Interviewer: The target is tRNA-specific adenosine deaminase from Eubacteriales: MTRDEEFMSAALELAQKAKEAGEVPVGAVVVYDNRIIASAYNRREGDRCAIAHAELLAIEQACAYRGGWRLFGCKLYVTLEPCVMCAGAAINARLDRVVFGAPDLRFGALGSLTDINSLGLNHKLKVTGGVLEEECRALLQEFFRERR

The starting nanobody, numbered sequentially along its chain, is: QVQLQESGGGTVQPGGSLKLSCSAAPELRLSRYVVGWFRQAPGQEREFVAGIESDDGPTYYADSVKGRFTISRDNAMNAVYLQMNSVKAEDTAVYYCAAGFVAPYIRDSEFYIYWGQGTQVTVSS

Modelled complex:
């Protein structure tokens, strides 16, 4: 198992917790120096909060740990391609790299629907997709199948 | 769902010793996790006791147990232990093993995603 797969596996375990809580199964971790410094899963329904996405919650935890808003040297691992909101948060936080599992053809902002790096902002993210893609996709498909 | 399982609880006299074990199914390799011991006495909130970071990471202790309790891990047995020495009446509680990923918040129970059922430790003369 590669290092990226190990961290995505942790994010996937968090996505499973989201599913158990009735949330869209998305999980995220923030990594610095090969240590997980933040972890979260989707809580939009439980927190009754439109912006309580796994990515934002993990970024907030990481900022609290660092004592500041800049996450230089940090990588975000998330099971589903970030939307515009979360991709924008990643840029604003100065993350070095975003790694995602499954692409999001409808809302993904790191190569599917759009690519936020193409907007000429003052920071660009290194992006890797497809890490444990089948497992990440399968969990999402199972969740939506069960809700039909 | 496979969970953590604590064992080793029981009754012990003040000043005595007890060793708690936390084990998990093979698919949940504890070496990958931050593992913490928490305890809850009747009418009190759950409190952090000891924690150990993943792999060969450092250990952490609540002030109330420093010098008396030792946390350790045995990756071959897929287990984490809490050695309780010089126990006191205030150590009486249900002890829980928990696993998560976030080392900076090792003392905060909300950052743990797997929990055991708990094991009772009673310190009585």
């Amino acid at each position: 198992m590669t290092r990226d797969e190990e961290f995505m596996s942790a994010a996937l375990e968090l996505a499973q917790k989201a599913k158990e809580a009735g949330e869209v199964p998305v999980g995220a971790v923030v990594v610095y120096d090969n240590r997980i410094i933040a972890s979260a899963y989707n809580r939009r329904e439980g927190d009754r909060c439109a912006i309580a996405h796994a990515e934002l919650l993990a970024i907030e935890q990481a900022c609290a740990y660092r004592g500041g808003w800049r996450l230089f040297g940090c990588k975000l691992y998330v099971t589903l391609e970030p939307c515009v909101m979360c991709a924008g948060a990643a840029i604003n936080a100065r993350l070095d790299r975003v790694v995602f599992g499954a692409p999001d053809l409808r809302f993904g902002a790191l190569g599917s629907l759009t690519d936020i790096n193409s907007l000429g902002l003052n920071h660009k993210l290194k992006v890797t997709g497809g890490v444990l893609e089948e497992e990440c996709r399968a969990l999402l498909q199972e969740f939506f199948r069960e809700r039909r | 769902q496979v969970q953590l399982q604590e064992s080793g609880g029981g009754t012990v006299q003040p000043g005595g010793s007890l060793k708690l074990s936390c084990s998990a199914a093979p698919e949940l390799r504890l070496s990958r996790y931050v593992v913490g011991w928490f305890r809850q006495a009747p009418g009190q909130e759950r409190e952090f006791v000891a924690g150990i970071e993943s792999d060969d990471g450092p250990t952490y202790y609540a002030d109330s147990v420093k010098g008396r309790f030792t946390i350790s891990r045995d990756n071959a047995m897929n287990a984490v232990y809490l050695q309780m020495n010089s126990v006191k009446a205030e150590d009486t509680a249900v002890y829980y093993c928990a696993a998560g990923f976030v080392a900076p918040y090792i003392r905060d129970s909300e950052f743990y995603i797997y929990w055991g059922q708990g094991t009772q430790v009673t310190v009585s003369s």

Designer: All structures and outcomes here are computed predictions, not measurements.

Interviewer: What is your verdict on P104H in the binder's CDR3: a help, a hindrance, or neither?

Designer: A predicted help, so this variant becomes the current lead. Pro104 rests against the target's Ile37 and Tyr65. His104 keeps only Tyr65, and binder Val102 loses target Ser39, so the contacts don't explain the gain.

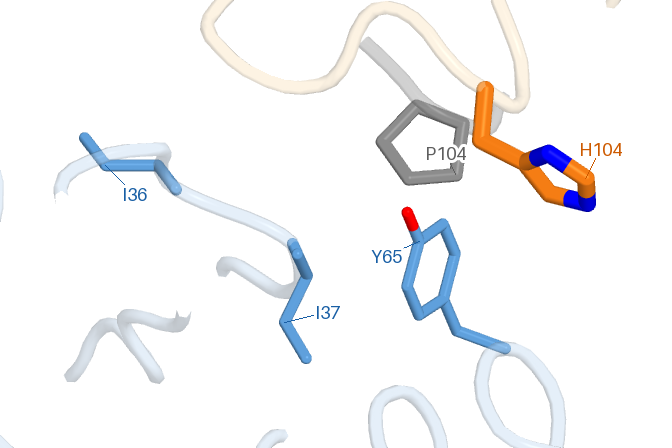
P104H beside target Ile36, Ile37 and Tyr65, with the old side chain gray, the new one orange and target residues blue. Throughout, dashed lines are the polar contacts of just the one model drawn; only those that persist from model to model count as bonds in the text.

Interviewer: How do Y33T and F101W affect the bound state?

Designer: It is predicted to be greatly destabilised. Tyr33 in CDR1 hydrogen-bonds to target Glu13, while Phe101 in CDR3 nestles among target Ala10, Glu13, Leu14 and Ile36. Threonine may be too short or tryptophan too bulky, but no reliable pose emerges to show which.

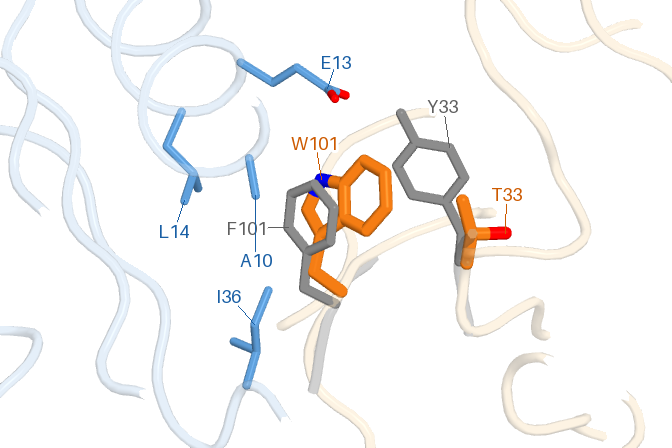
F101W and Y33T laid onto the earlier pose, near target Ala10, Glu13, Leu14 and Ile36.

Interviewer: Rank F101Y with Y114S against the current lead: which binds more strongly?

Designer: The current lead, by a wide predicted margin. The variant has no dependable pose. Serine probably cannot reach target Glu13, which the binder's Tyr114 hydrogen-bonds, and Tyr101 brings a hydroxyl into a largely nonpolar patch.

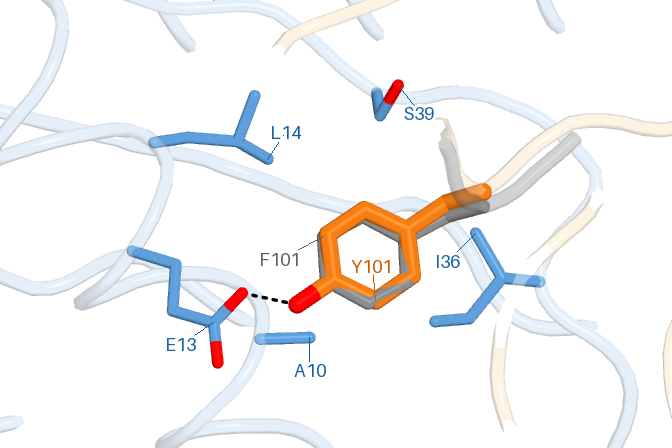
F101Y near target Ala10, Glu13, Leu14 and Ile36.

Interviewer: Do Y33W and A103L help or hinder?

Designer: They are a severe predicted hindrance, leaving the binder's placement uncertain. Tryptophan may spoil the hydrogen bond to target Glu13. Binder Ala103 only grazes target Arg35, and leucine might crowd that spot.

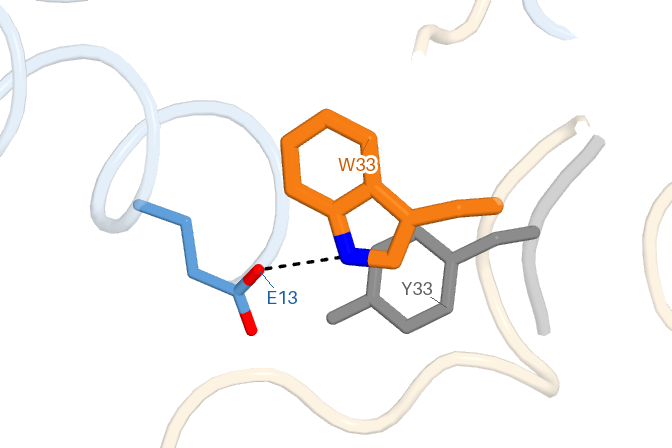
Y33W beside target Glu13.

Interviewer: How would you characterise the impact of Y33F with F111Y?

Designer: The modelled complex is strongly destabilised, with no trustworthy pose. Phe33 lacks the hydroxyl for bonding to target Glu13, a plausible cause. But the binder's Phe111, which lies against target Gln61, changes too.

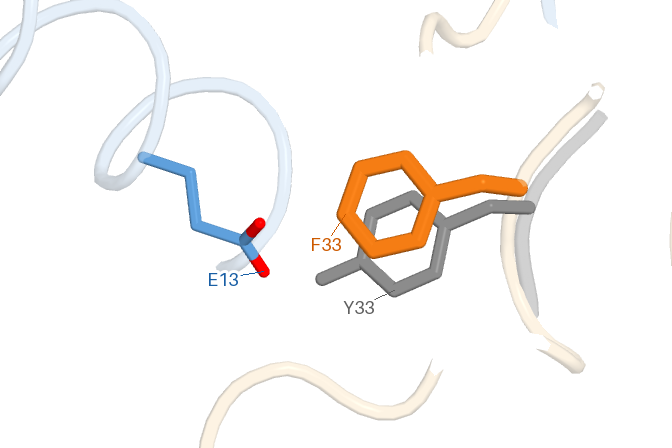
Y33F beside target Glu13.

Interviewer: Which binds more strongly, H104P with Y105L or the current lead?

Designer: The current lead is predicted to. Proline regains target Ile37, and Leu105 settles against target Gln61, where tyrosine only brushes Gln61, Ala64 and Tyr65. Added packing doesn't explain a loss, though undoing the earlier histidine replacement might.

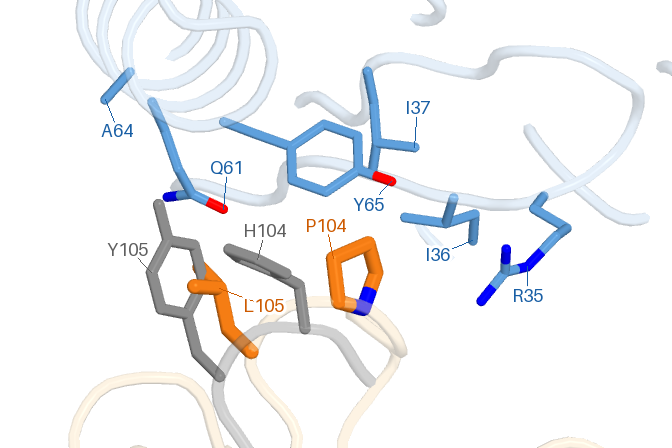
H104P and Y105L near target Ile37, Gln61, Ala64 and Tyr65.

Interviewer: Your verdict on R32Y with I113Y?

Designer: A large predicted hindrance, with no convincing pose. Arg32 in CDR1 forms a salt bridge with target Glu13, which neutral tyrosine cannot do. Ile113 in CDR3 touches target Leu14 and bonds through its backbone to target Lys17, and a ring may fit poorly there.

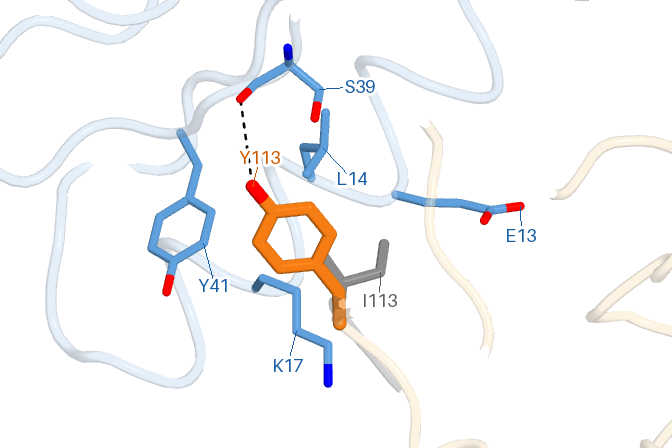
I113Y near target Glu13, Leu14 and Lys17.

Interviewer: What do Y33D and V102T do to the bound state?

Designer: They sharply destabilise it in the prediction, and the pose is unresolved. Aspartate would put negative charge near target Glu13. Threonine would add a hydroxyl where binder Val102 meets the target's nonpolar Ile37 and Ala38. Either could be costly.

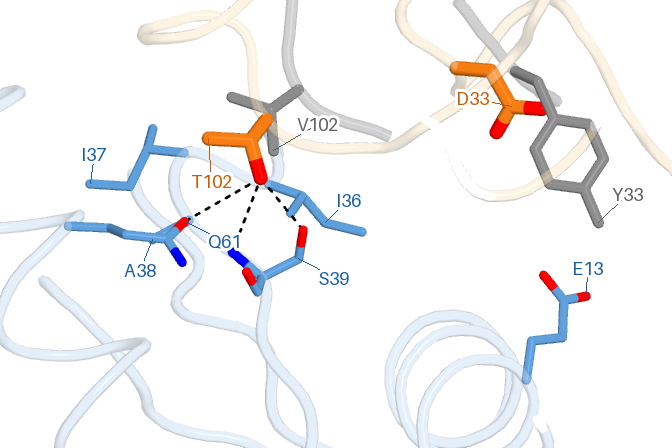
V102T and Y33D near target Glu13, Ile37 and Ala38.

Interviewer: How does S54Y rank against the current lead?

Designer: The current lead is expected to bind far more strongly. Ser54 in CDR2 has no lasting target contact and the variant cannot be placed reliably, so the contacts offer no explanation. A large ring may simply lack room.

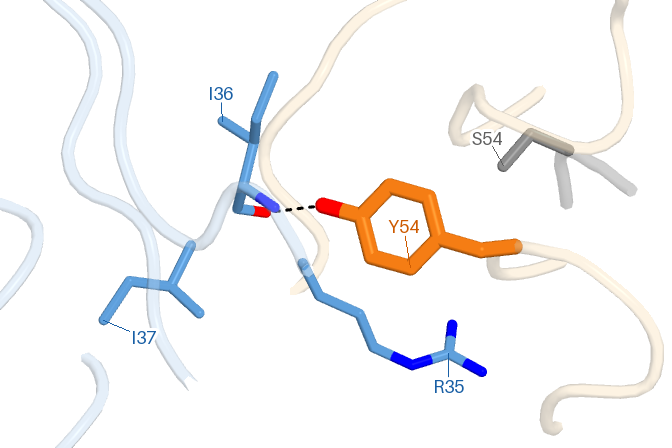
S54Y near target Arg35, Ile36 and Ile37.

Interviewer: Are F101V and I113L a help, a hindrance, or neither?

Designer: A major predicted hindrance, again without a credible pose. Both replacements stay hydrophobic, so shape probably matters. Valine may underfill the space between the target's helix and Ile36, or leucine may sit differently against target Leu14.

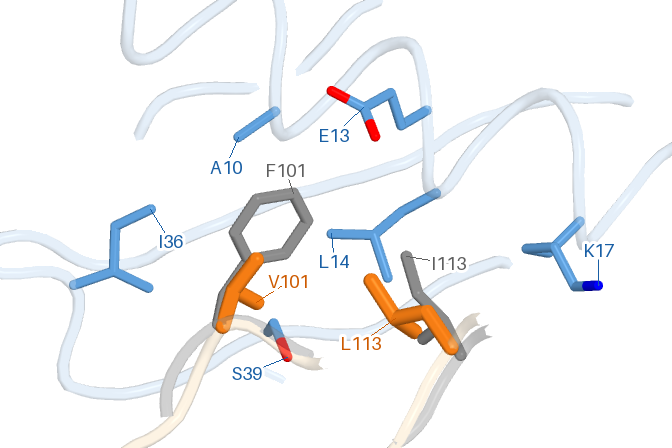
F101V and I113L laid onto the earlier pose, near target Ala10, Leu14, Lys17 and Ile36.

Interviewer: How does the bound state respond to D56R with Y105G?

Designer: It is predicted to be stabilised, and both replacements enter the current lead. Neither Arg56 in CDR2 nor Gly105 in CDR3 holds the target steadily. However, binder His104 now lies against target Ile37 and hydrogen-bonds to its backbone. Trading a loosely engaged tyrosine for flexible glycine may let the loop settle onto that strand, though arginine could also contribute.

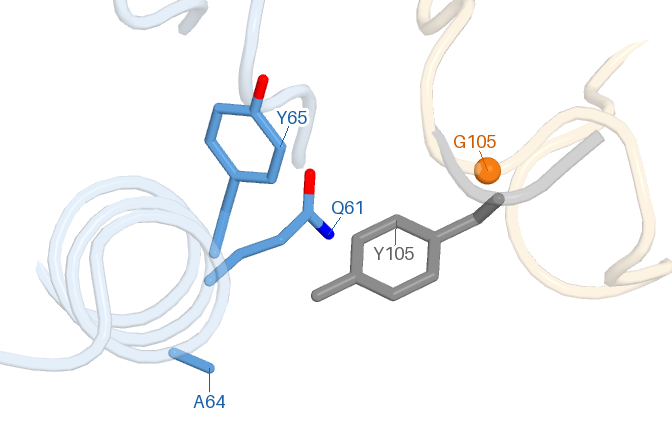
Y105G near target Gln61, Ala64 and Tyr65.

Interviewer: Rank Y33H with E53D against the current lead.

Designer: The variant appears stronger in the prediction and becomes the current lead. His33 keeps the hydrogen bond to target Glu13 without tyrosine's packing, and the shorter Asp53 in CDR2 keeps the salt bridge to target Arg35. Binder Arg32 loses its bridge to Glu13, so the contacts leave the gain unexplained, and neither replacement can take sole credit.

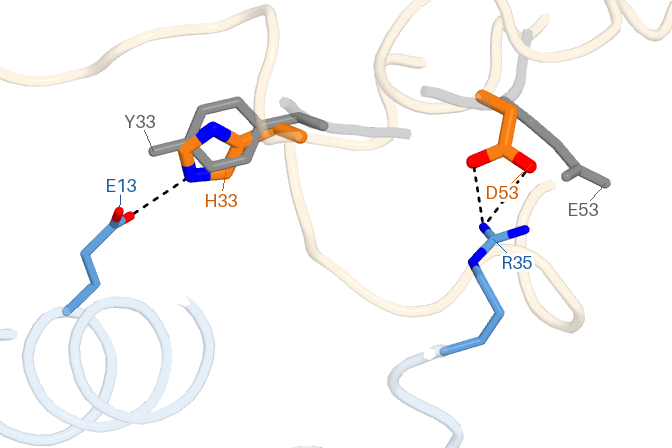
Y33H and E53D beside target Glu13 and Arg35.

Interviewer: What is your verdict on H104P alone?

Designer: A large predicted hindrance. Proline still touches target Ile37 and Tyr65, and binder Val102 regains target Ser39, but the hydrogen bond to Ile37's backbone disappears. Proline's side chain cannot hydrogen-bond, which suggests that packing is a poor substitute here.

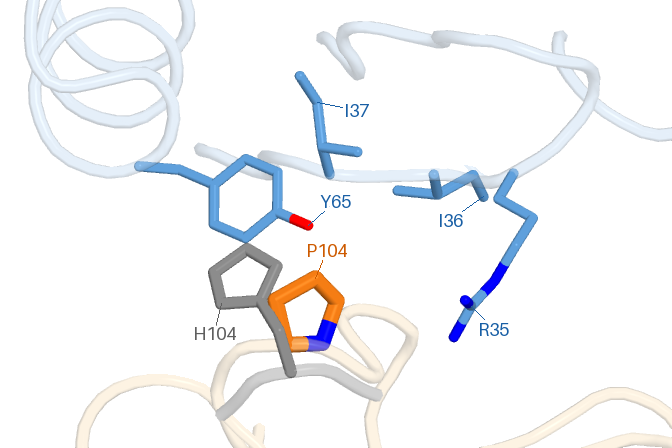
H104P near target Ile36, Ile37 and Tyr65.

Interviewer: How would you characterise R29I with F101Y?

Designer: The computed bound state is destabilised. Position 29 in CDR1 makes no persistent contact either way. Tyr101 gains a hydrogen bond to target Glu13 but loses target Leu14, hinting that the nonpolar fit is worth more.

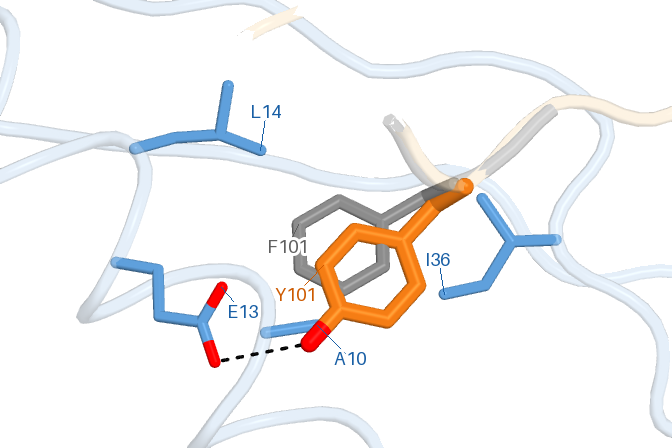
F101Y among target Ala10, Glu13, Leu14 and Ile36.

Interviewer: Which is stronger, R29H with D53S or the current lead?

Designer: The current lead, according to the prediction. Binder position 29 remains unengaged, while neutral Ser53 gives up the salt bridge to target Arg35, the likelier cause.

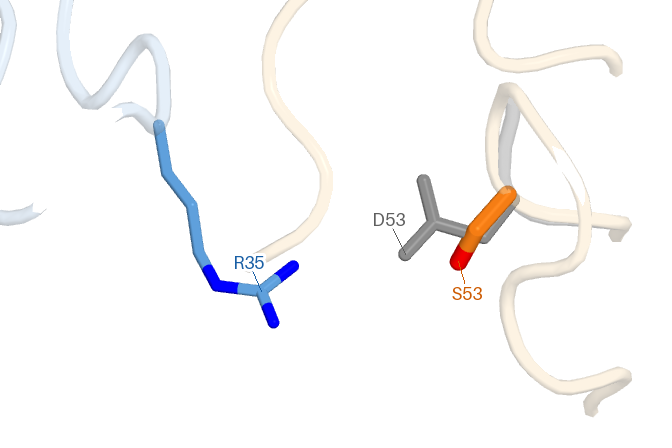
D53S beside target Arg35.

Interviewer: Does D108S help or hinder?

Designer: Neither, really: predicted binding is about the same, and the current lead stays. Neither side chain at this CDR3 position engages the target consistently, so its charge seems to matter little.

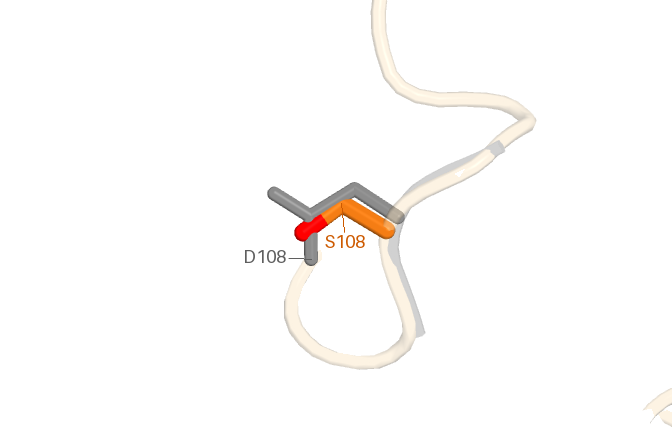
D108S, with no target residue close enough to draw.

Interviewer: What is the impact of R32P with V102P on the bound state?

Designer: It is heavily destabilised in the model, and the pose shifts. Binder Arg32 by now only skims target Met1 and Glu6, whereas Val102 sits on target Ile37 and Ala38. Neither proline keeps a steady contact.

Binder Phe101 gains a backbone hydrogen bond to target Ser39, and Ala103 reaches target Ile37. But Phe101 loses target Leu14, His104 loses its bond to Ile37, and Phe111 leaves target Gln61. Proline's rigid backbone may distort either loop.

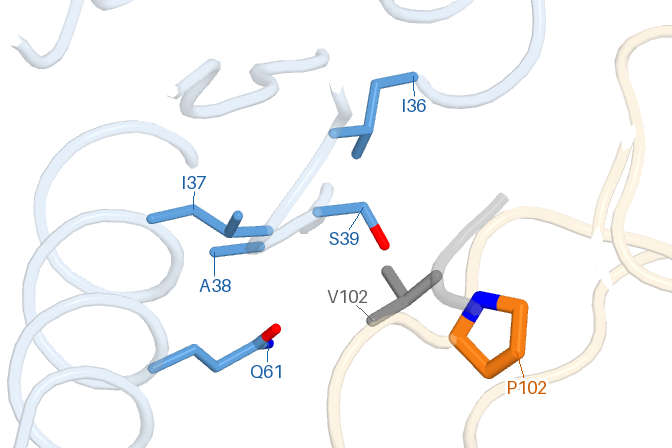
V102P near target Ile37, Ala38, Ser39 and Gln61.

Interviewer: Rank F101K against the current lead.

Designer: The current lead is predicted to bind far more strongly, and the variant finds no reliable pose. Lysine puts a flexible, charged chain where a flat ring meets target Ala10, Leu14 and Ile36. The target's nearby Glu13 apparently cannot compensate.

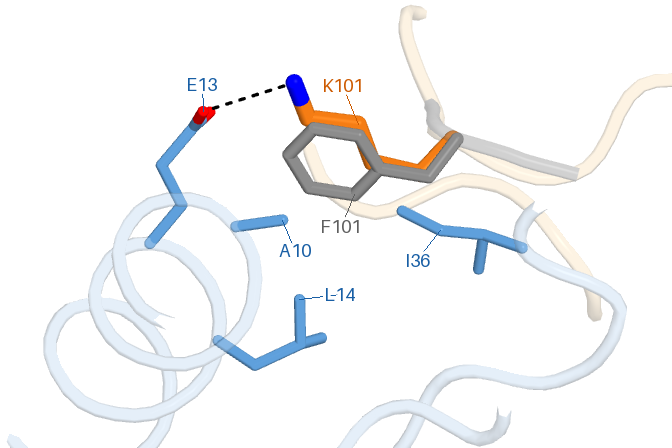
F101K among target Ala10, Glu13, Leu14 and Ile36.

Interviewer: Which design is best overall?

Designer: The one carrying Y33H, E53D, D56R, P104H and Y105G. It is predicted to bind far better than the start, with a confidently modelled interface. Its sequence is: QVQLQESGGGTVQPGGSLKLSCSAAPELRLSRHVVGWFRQAPGQEREFVAGIDSDRGPTYYADSVKGRFTISRDNAMNAVYLQMNSVKAEDTAVYYCAAGFVAHGIRDSEFYIYWGQGTQVTVSS

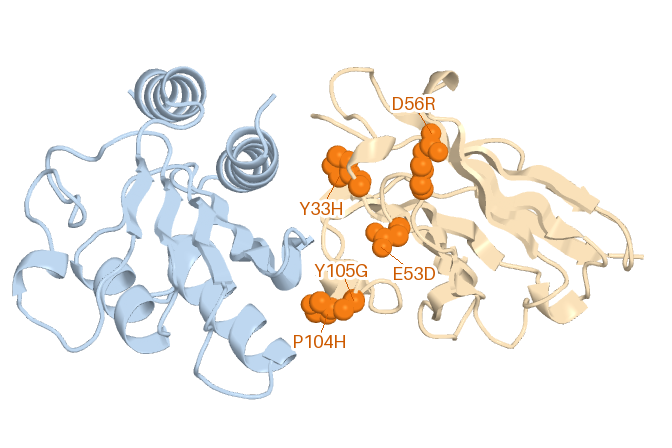
The final complex, target pale blue and binder pale orange, with side chains that differ from the start as orange spheres.

Interviewer: What does this target want from a binder?

Designer: The predictions favour a hydrophobic CDR3 core with polar contacts around it. Phenylalanine at binder position 101 spans target Ala10, Glu13, Leu14 and Ile36, and every variant replacing it fares worse, though only lysine is tried alone. Binder Val102 covers target Ile37 and Ala38, Ile113 meets target Leu14 and Lys17, and Phe111 rests on target Gln61.

Around that core, they favour histidine at 104 bonding to target Ile37's backbone, perhaps aided by glycine at 105, and an acid at 53 facing target Arg35. Target Glu13 takes hydrogen bonds from the binder's His33 and Tyr114.

They disfavour lysine at 101, proline at 104 and bulky tyrosine at 54. Paired replacements also caution, less certainly, against proline at 32 or 102, and against side chains at 33 or 114 that are unlikely to keep the bond to target Glu13.